# Reading a nanobody interface on a DUF739 domain-containing protein

The surface the binder covers is a patch of helices and neighbouring loops, where hydrophobic side chains lie among polar and charged ones. It belongs to a DUF739 domain-containing protein, perhaps represented here by a single domain.

Target sequence: MDYDLLKVKMKKNKVTYETMAKLLGLTLNGFANKINRTNSSGFYVDEANLIRQKLNLSQEEAFTIFFNN

Starting nanobody (VHH): QVQLVESGGGSVQAGGSLRLSCAASGNTSSLYLMGWFRQGPGKEREGVASIFISDGSAYYTDSVKGRFTISQDNAKNTIYLQMNSLKPEDTAMYFCAGLGKGSYVSANMKNADYWGRGTQVTVSS

The predicted pose of the binder on its target:
């Protein structure tokens, strides 16, 4: 499981890894580890809540990114 | 800690409606996501619907879209599942579940922090 759709949505919304990391209170490497699943189980629910609001994800997009994986 | 209590289950004829409630008590300010799961006879438990508490954004599995509606009343710390056009395949034990801060969402809600004991829904043909 990975976050390919999340990466696509970030690119479309011109939100950098740095910007998202700051939003989540993570270092740039901490965010990269989460979104790439490197040494990480992924995002916590509070992080997912912030991400979906930042990117204005549709209900189906958020489901695919956070629940179907 | 949070306690979840479901109500509203029962028996109904196909085509009928039921409304489930799940009241949360305890440290409810820690909840970010709540939802409904169901488990039919001999089947694995499956997600039905979920809702982000902060803004009411709702998500549904394909088999219930257009028939079921999840909603919330934050003043009562309660979520609802309005189930319309019920089919025999909707027969299941319905469970309320909740996810708090620091829980992973990417795995699915099967490992939710909090679960109710369930309420039975039986739909006869």
């Amino acid at each position: 499981m990975d976050y390919d759709l999340l990466k696509v949505k970030m690119k479309k919304n011109k939100v950098t890894y740095e910007t998202m990391a700051k939003l989540l209170g993570l270092t740039l490497n901490g965010f990269a580890n989460k979104i790439n699943r490197t040494n990480s189980s992924g995002f916590y629910v509070d992080e997912a809540n912030l991400i979906r609001q930042k990117l204005n994800l549709s209900q189906e997009e958020a489901f695919t990114i956070f629940f179907n994986n | 800690q949070v306690q979840l209590v479901e109500s509203g289950g029962g028996s109904v004829q196909a085509g009928g409606s039921l409304r489930l409630s799940c009241a949360a008590s305890g440290n409810t300010s820690s909840l970010y996501l709540m939802g409904w799961f169901r488990q039919g006879p001999g089947k694995e438990r499956e997600g039905v619907a979920s809702i982000f508490i902060s803004d009411g954004s709702a998500y549904y599995t394909d088999s219930v879209k257009g028939r079921f509606t999840i909603s919330q009343d934050n003043a009562k710390n309660t979520i609802y599942l309005q189930m319309n056009s019920l089919k025999p395949e909707d027969t299941a034990m319905y469970f309320c579940a909740g996810l708090g801060k620091g829980s992973y969402v990417s795995a699915n809600m099967k490992n939710a922090d909090y679960w109710g004991r369930g309420t039975q829904v039986t739909v006869s043909s």

Numbering is sequential along each chain, not by an antibody scheme. All structures and effects here come from computation, and none has been confirmed by experiment.

Each variant edits the template, the best design so far, and its edits are carried forward only if it becomes the new template. Edited positions always belong to the binder, in or beside its binding loops CDR1, CDR2 and CDR3. The starting design has no reliably modelled position on the target.

## Variant 1

Problem. G102→S/Y104→R adds a hydroxyl to CDR3 and trades an aromatic ring for a positive charge. Neither original residue has dependable contacts. What happens?

Solution. Predicted binding is essentially unchanged. The binder's placement stays uncertain, so neither new side chain can be assigned a partner.

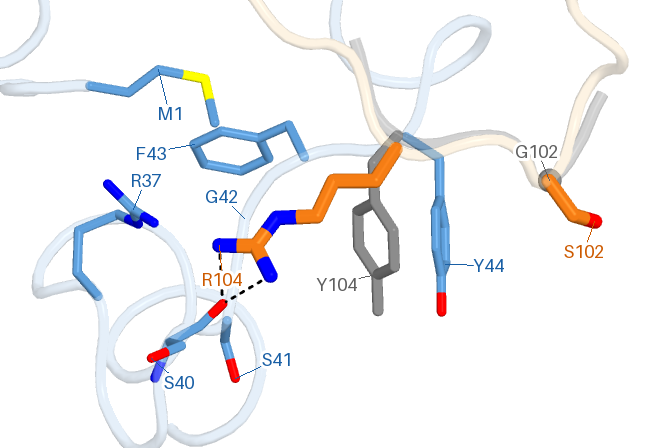
G102→S/Y104→R near target M1, R37 and S40 to Y44, with old side chains gray, new ones orange and target residues blue. In every panel, a dashed line is a polar contact in that particular model; the discussion ignores those that don't recur across predictions.

## Variant 2

Problem. S57→D/A58→N replaces two small CDR2 residues, whose partners are unknown, with an acid and an amide. How does the added polarity fare?

Solution. The variant is about level with the template by the score. No trustworthy arrangement of the complex emerges.

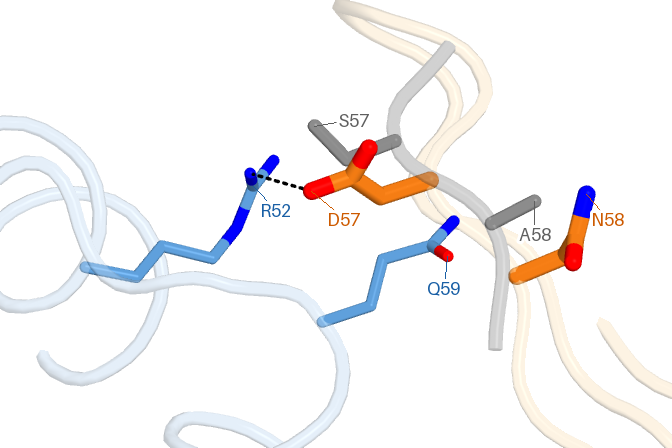
S57→D/A58→N with target R52 and Q59.

## Variant 3

Problem. F52→K/Y104→R exchanges aromatic residues in CDR2 and CDR3, neither with established contacts, for positive ones. Is this better or worse?

Solution. It is expected to be a weaker binder, and its placement is still unresolved. Y104→R also appears in the neutral variant 1, which casts suspicion on losing F52 without isolating that edit.

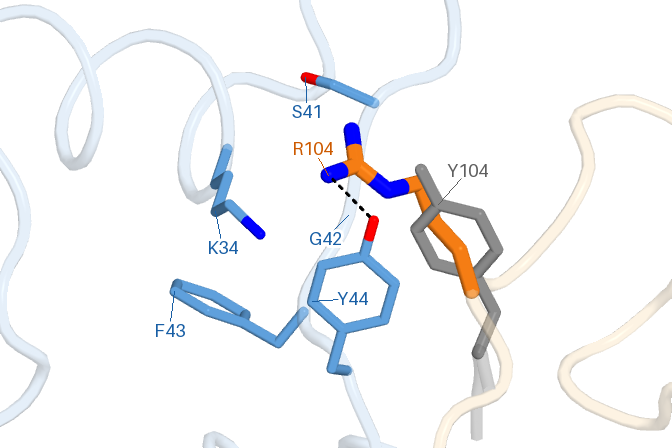
Y104→R with target K34 and S41 to Y44.

## Variant 4

Problem. I53→T/Y104→R pairs the same arginine with a smaller, more polar residue in CDR2. The old contacts are again unknown. What follows?

Solution. Predicted binding stays about the same. With the docking still uncertain, this says little about what either position would prefer in a settled interface.

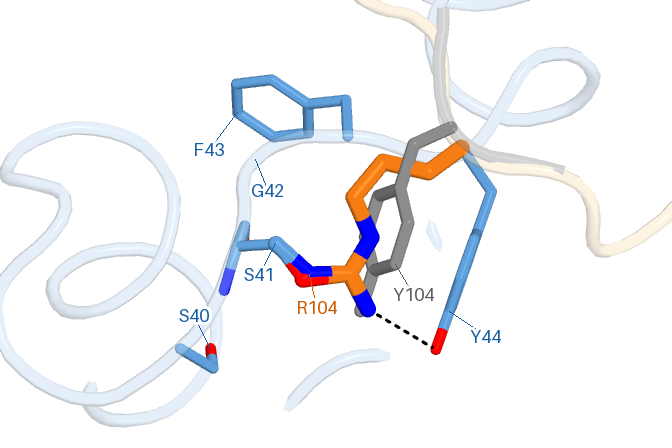
Y104→R beside target S40 to Y44.

## Variant 5

Problem. D55→E/G102→R lengthens an acidic CDR2 side chain and puts arginine in place of a CDR3 glycine. Neither has a known partner. Does affinity respond?

Solution. No appreciable change in affinity is expected. The model remains too unsure to show either charge pairing with the target.

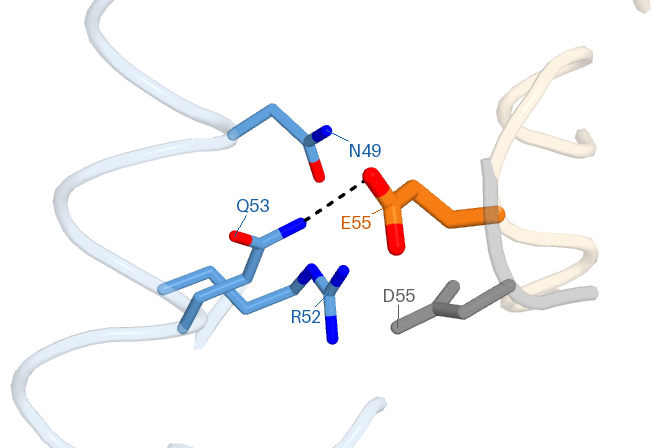
D55→E with target N49, R52 and Q53.

## Variant 6

Problem. F52→S/A107→S puts serine in place of a CDR2 ring and a CDR3 methyl group, both without defined contacts. How does it compare?

Solution. The variant is inferior by the score, and no reliable contacts explain why. Like variant 3, it removes F52, hinting that a large hydrophobic group is useful there.

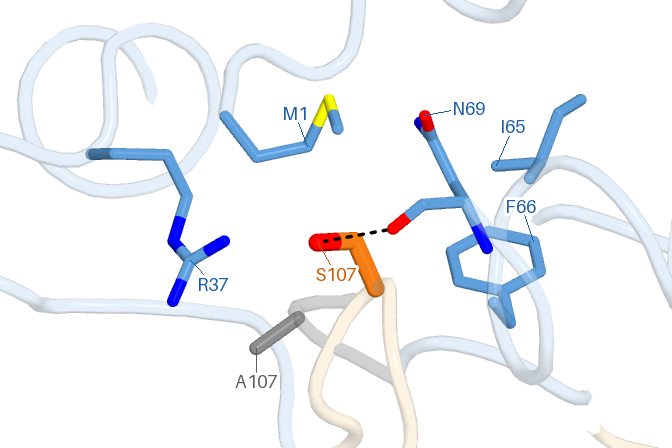
A107→S with target M1, R37, I65, F66 and N69, the old binder laid onto the new pose.

## Variant 7

Problem. Y32→D/D55→F swaps an aromatic residue for an acid in CDR1 and does the reverse in CDR2. Neither old residue can be placed against the target. What is the effect?

Solution. The pair is expected to reduce affinity. The complex stays poorly defined, and either edit could be responsible.

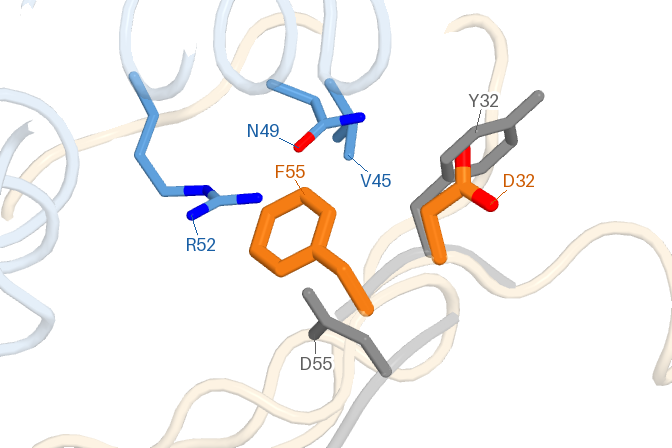
Y32→D/D55→F with target V45, N49 and R52, the old binder laid onto the new pose.

## Variant 8

Problem. S50→F/S106→K replaces two serines of unknown contacts with an aromatic ring in CDR2 and a long, positive side chain in CDR3. What results?

Solution. Predicted binding is improved, and this becomes the template. The binder now settles into a credible position, with F50 against target F63 and F67, while K106 only grazes target F66 and F67. Burying a ring among other rings is the likelier source of the gain, although the edits arrive together.

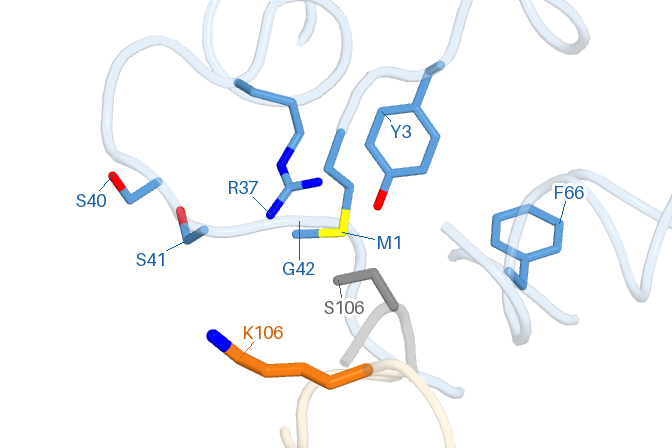
S106→K with target M1, Y3, R37, S40 to G42 and F66.

## Variant 9

Problem. F52→N/D55→N installs two neutral amides in CDR2. F52 rests against target N49, R52 and F67, and D55 forms a salt bridge with target R52. How do the amides compare?

Solution. This variant is expected to be a much weaker binder, and its placement becomes unreliable. Asparagine offers neither the ring's broad surface nor the acid's charge, so both ways of holding target R52 probably suffer. Their shares of the loss cannot be separated.

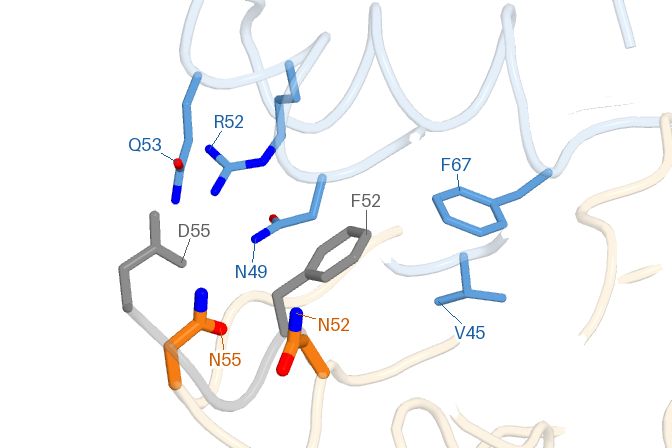
F52→N/D55→N with target V45, N49, R52, Q53 and F67.

## Variant 10

Problem. L33→T shortens a CDR1 side chain and gives it a hydroxyl. The leucine touches target V45 and F67. What does this single edit do?

Solution. Predicted binding is reduced, and the model loses its clear docking. Threonine is probably too short and polar to cover these hydrophobic target residues as leucine does.

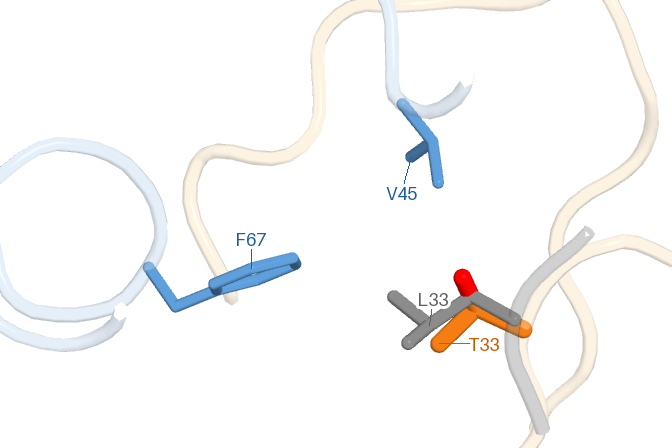
L33→T with target V45 and F67.

## Variant 11

Problem. F50→S/Y104→R restores the original serine and puts arginine in CDR3. F50 meets target F63 and F67, while Y104 lies along the target loop at S41, G42 and Y44. Where does this rank?

Solution. It is inferior by the score, with no dependable position. Losing the aromatic contact at 50 is a plausible cause. Arginine may also contribute, since its earlier neutral results come from designs without a settled interface.

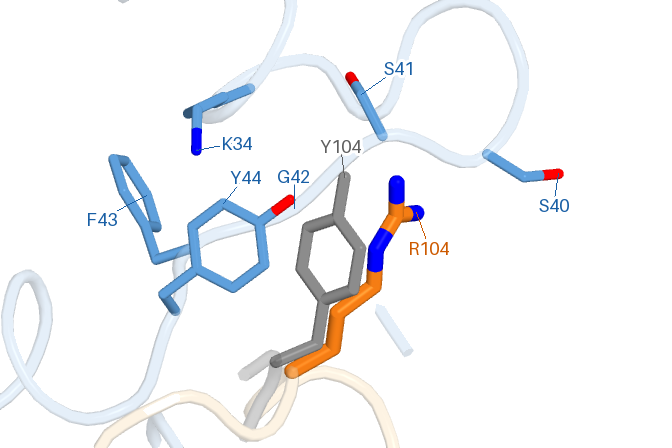
Y104→R with target K34 and S40 to Y44.

## Variant 12

Problem. S54→Q lengthens a polar CDR2 side chain that hydrogen-bonds to target N49. Does the longer reach matter?

Solution. Predicted binding is about unchanged, so the template keeps serine. Q54 holds the bond to target N49 and adds one to target Q53. An extra bond may gain little when it replaces bonds to water and restrains a flexible side chain.

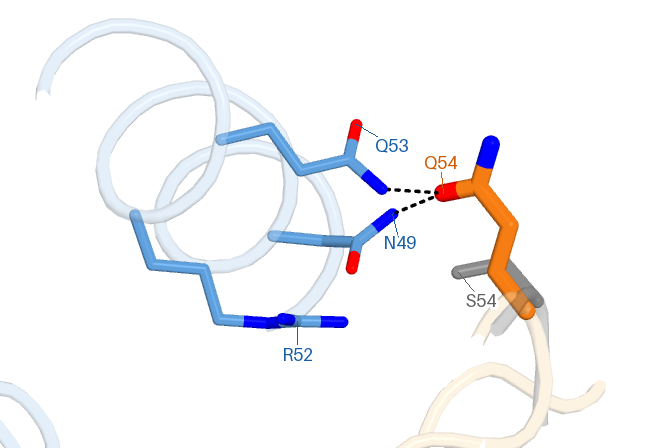
S54→Q with target N49, R52 and Q53.

## Variant 13

Problem. G102→D/Y104→F adds an acid to CDR3 and removes the tyrosine's hydroxyl. The backbone of G102 hydrogen-bonds to target D46, and Y104 contacts target S41, G42 and Y44. What is expected?

Solution. These edits are expected to reduce affinity, and the binding position becomes doubtful. Aspartate may repel target D46 or strain a backbone shape that suits glycine, though the lost hydroxyl cannot be ruled out.

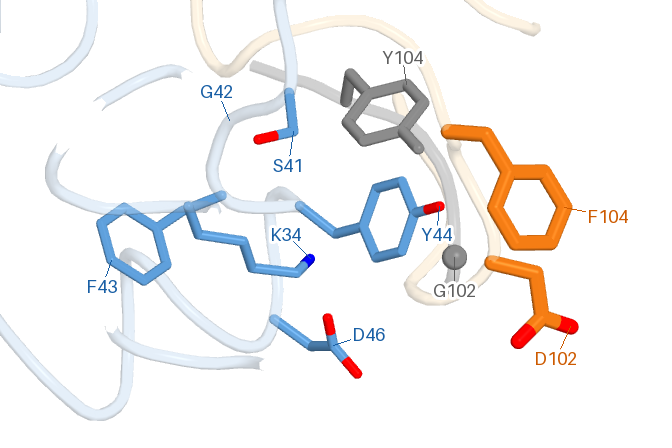
G102→D/Y104→F with target K34, S41 to Y44 and D46.

## Variant 14

Problem. Y104→M replaces the CDR3 ring lying over target S41, G42 and Y44 with a flexible, nonpolar chain. How does the design respond?

Solution. The score barely distinguishes it from the template, which keeps tyrosine. M104 covers the same target residues, suggesting that neither ring nor hydroxyl is essential. That points further toward G102→D as the problem in variant 13.

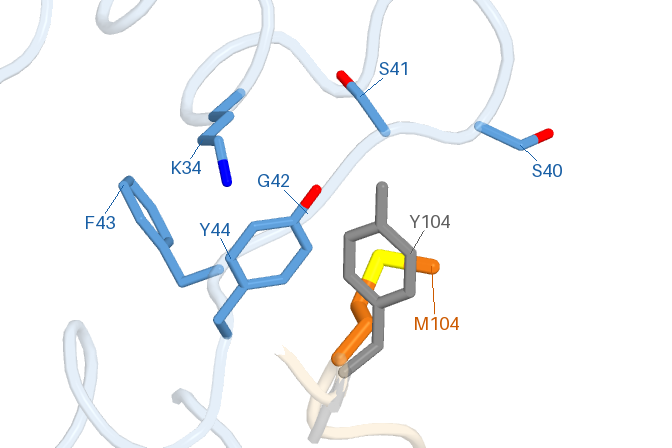
Y104→M with target K34 and S40 to Y44.

## Variant 15

Problem. F50→E/Y104→R puts an acid where F50 meets target F63 and F67, and a base where Y104 meets the target loop. How do these charges fare?

Solution. The variant is expected to be a weaker binder and can no longer be placed with confidence. Glutamate would pay to shed water against a hydrophobic patch, but the arginine again prevents a clean attribution.

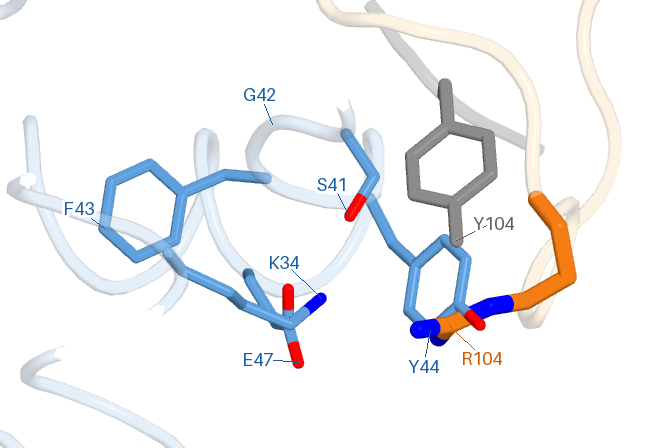
Y104→R with target K34, S41 to Y44 and E47, the variant laid onto the earlier design's pose.

## Variant 16

Problem. F50→A/S103→F removes a ring from CDR2 and adds one to CDR3. F50 contacts target F63 and F67, and S103 shares a backbone-to-backbone hydrogen bond with target V45. What is the net effect?

Solution. Predicted binding is reduced, and the docking turns uncertain. Alanine probably leaves the aromatic patch uncovered, while F103 might crowd the backbone pairing. Every variant that removes F50 loses ground, though each carries a second edit.

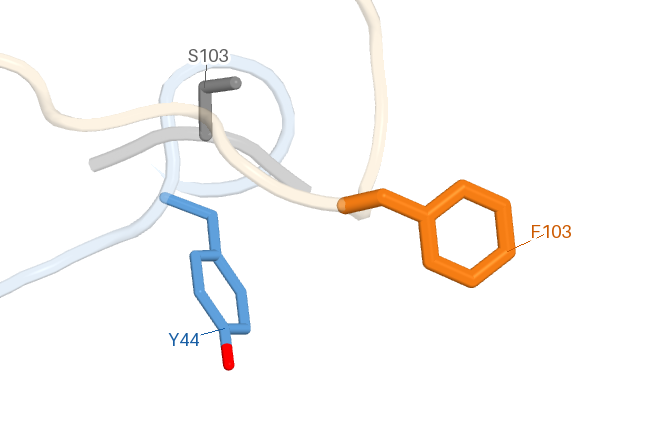
S103→F with target Y44, the variant laid onto the earlier design's pose.

## Variant 17

Problem. F52→W enlarges the CDR2 ring that sits against target N49, R52 and F67. How does the site respond to tryptophan?

Solution. The edit is expected to enhance affinity greatly, giving a new template. W52 keeps those partners, reaches target V45 and A48, and hydrogen-bonds to target Q59. The indole probably fills the site more completely while offering an NH that phenylalanine lacks.

The surroundings shift too. Binder S57 gives up a hydrogen bond to target R52 and leans on target Q59, and binder Y59 gains contact with target E60. Binder L33 loses touch with target V45, as does F50 with target F67.

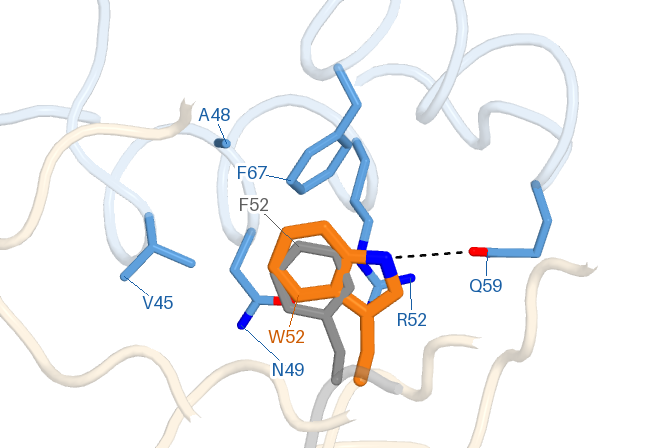
F52→W with target V45, A48, N49, R52, Q59 and F67.

## Variant 18

Problem. G100→I/K106→S adds a branched hydrophobic side chain to CDR3 and restores the serine at 106. G100 only brushes target V45, and K106 lightly touches target F66 and F67. What changes?

Solution. The variant is superior by the score and becomes the template. I100 still just grazes target V45, and S106 target F67, so contacts do not explain the gain. Isoleucine might stiffen the loop, or removing a charge near aromatic residues might help. The lysine's dispensability supports F50 as the useful edit in variant 8.

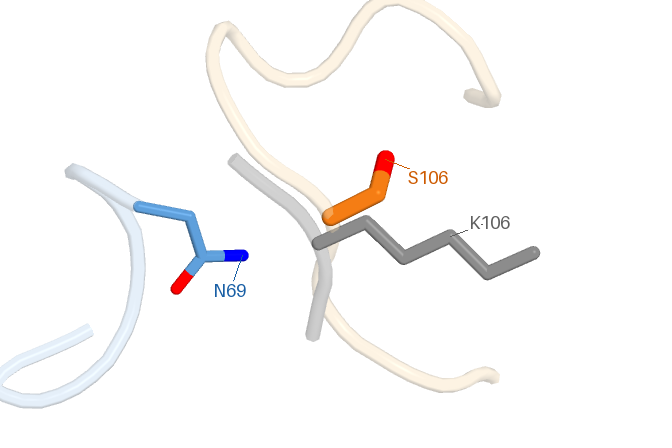
K106→S with target N69.

## What this target wants

The best design overall is variant 18, which differs from the start by S50→F/F52→W/G100→I. It is far superior to the start by the score, and its modelled interface is moderately confident.

Final sequence: QVQLVESGGGSVQAGGSLRLSCAASGNTSSLYLMGWFRQGPGKEREGVAFIWISDGSAYYTDSVKGRFTISQDNAKNTIYLQMNSLKPEDTAMYFCAGLIKGSYVSANMKNADYWGRGTQVTVSS

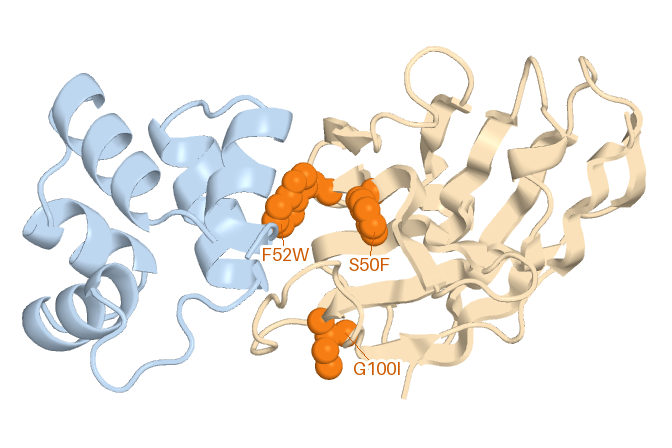
The whole final complex, with the target pale blue, the binder pale orange and side chains that differ from the start as orange spheres.

The predictions favor hydrophobic cover for target V45, F63, F66 and F67. The best evidence is for tryptophan at binder position 52, which spans hydrophobic and polar partners, and for leucine over threonine at 33. They also favor an aromatic ring at 50, against target F63. Binder Y32, Y59, L99, V105 and M109 extend the cover in the model, though none is tested alone.

Around this core, the modelled complex pairs binder D55 with target R52 and binder K65, in the framework, with target E60. The backbones of binder G102 and S103 bond to target D46 and V45, so these small residues seem worth keeping. There is more freedom at 54, where serine or glutamine serves, and at 104, where tyrosine or methionine does. Isoleucine at 100 and serine at 106 are favored as a pair.

The predictions argue against small or polar replacements at 33, 50 and 52. More tentatively, because these edits come in pairs, they discourage losing the charge at 55, placing an acid at 102 and adding bulk at 103.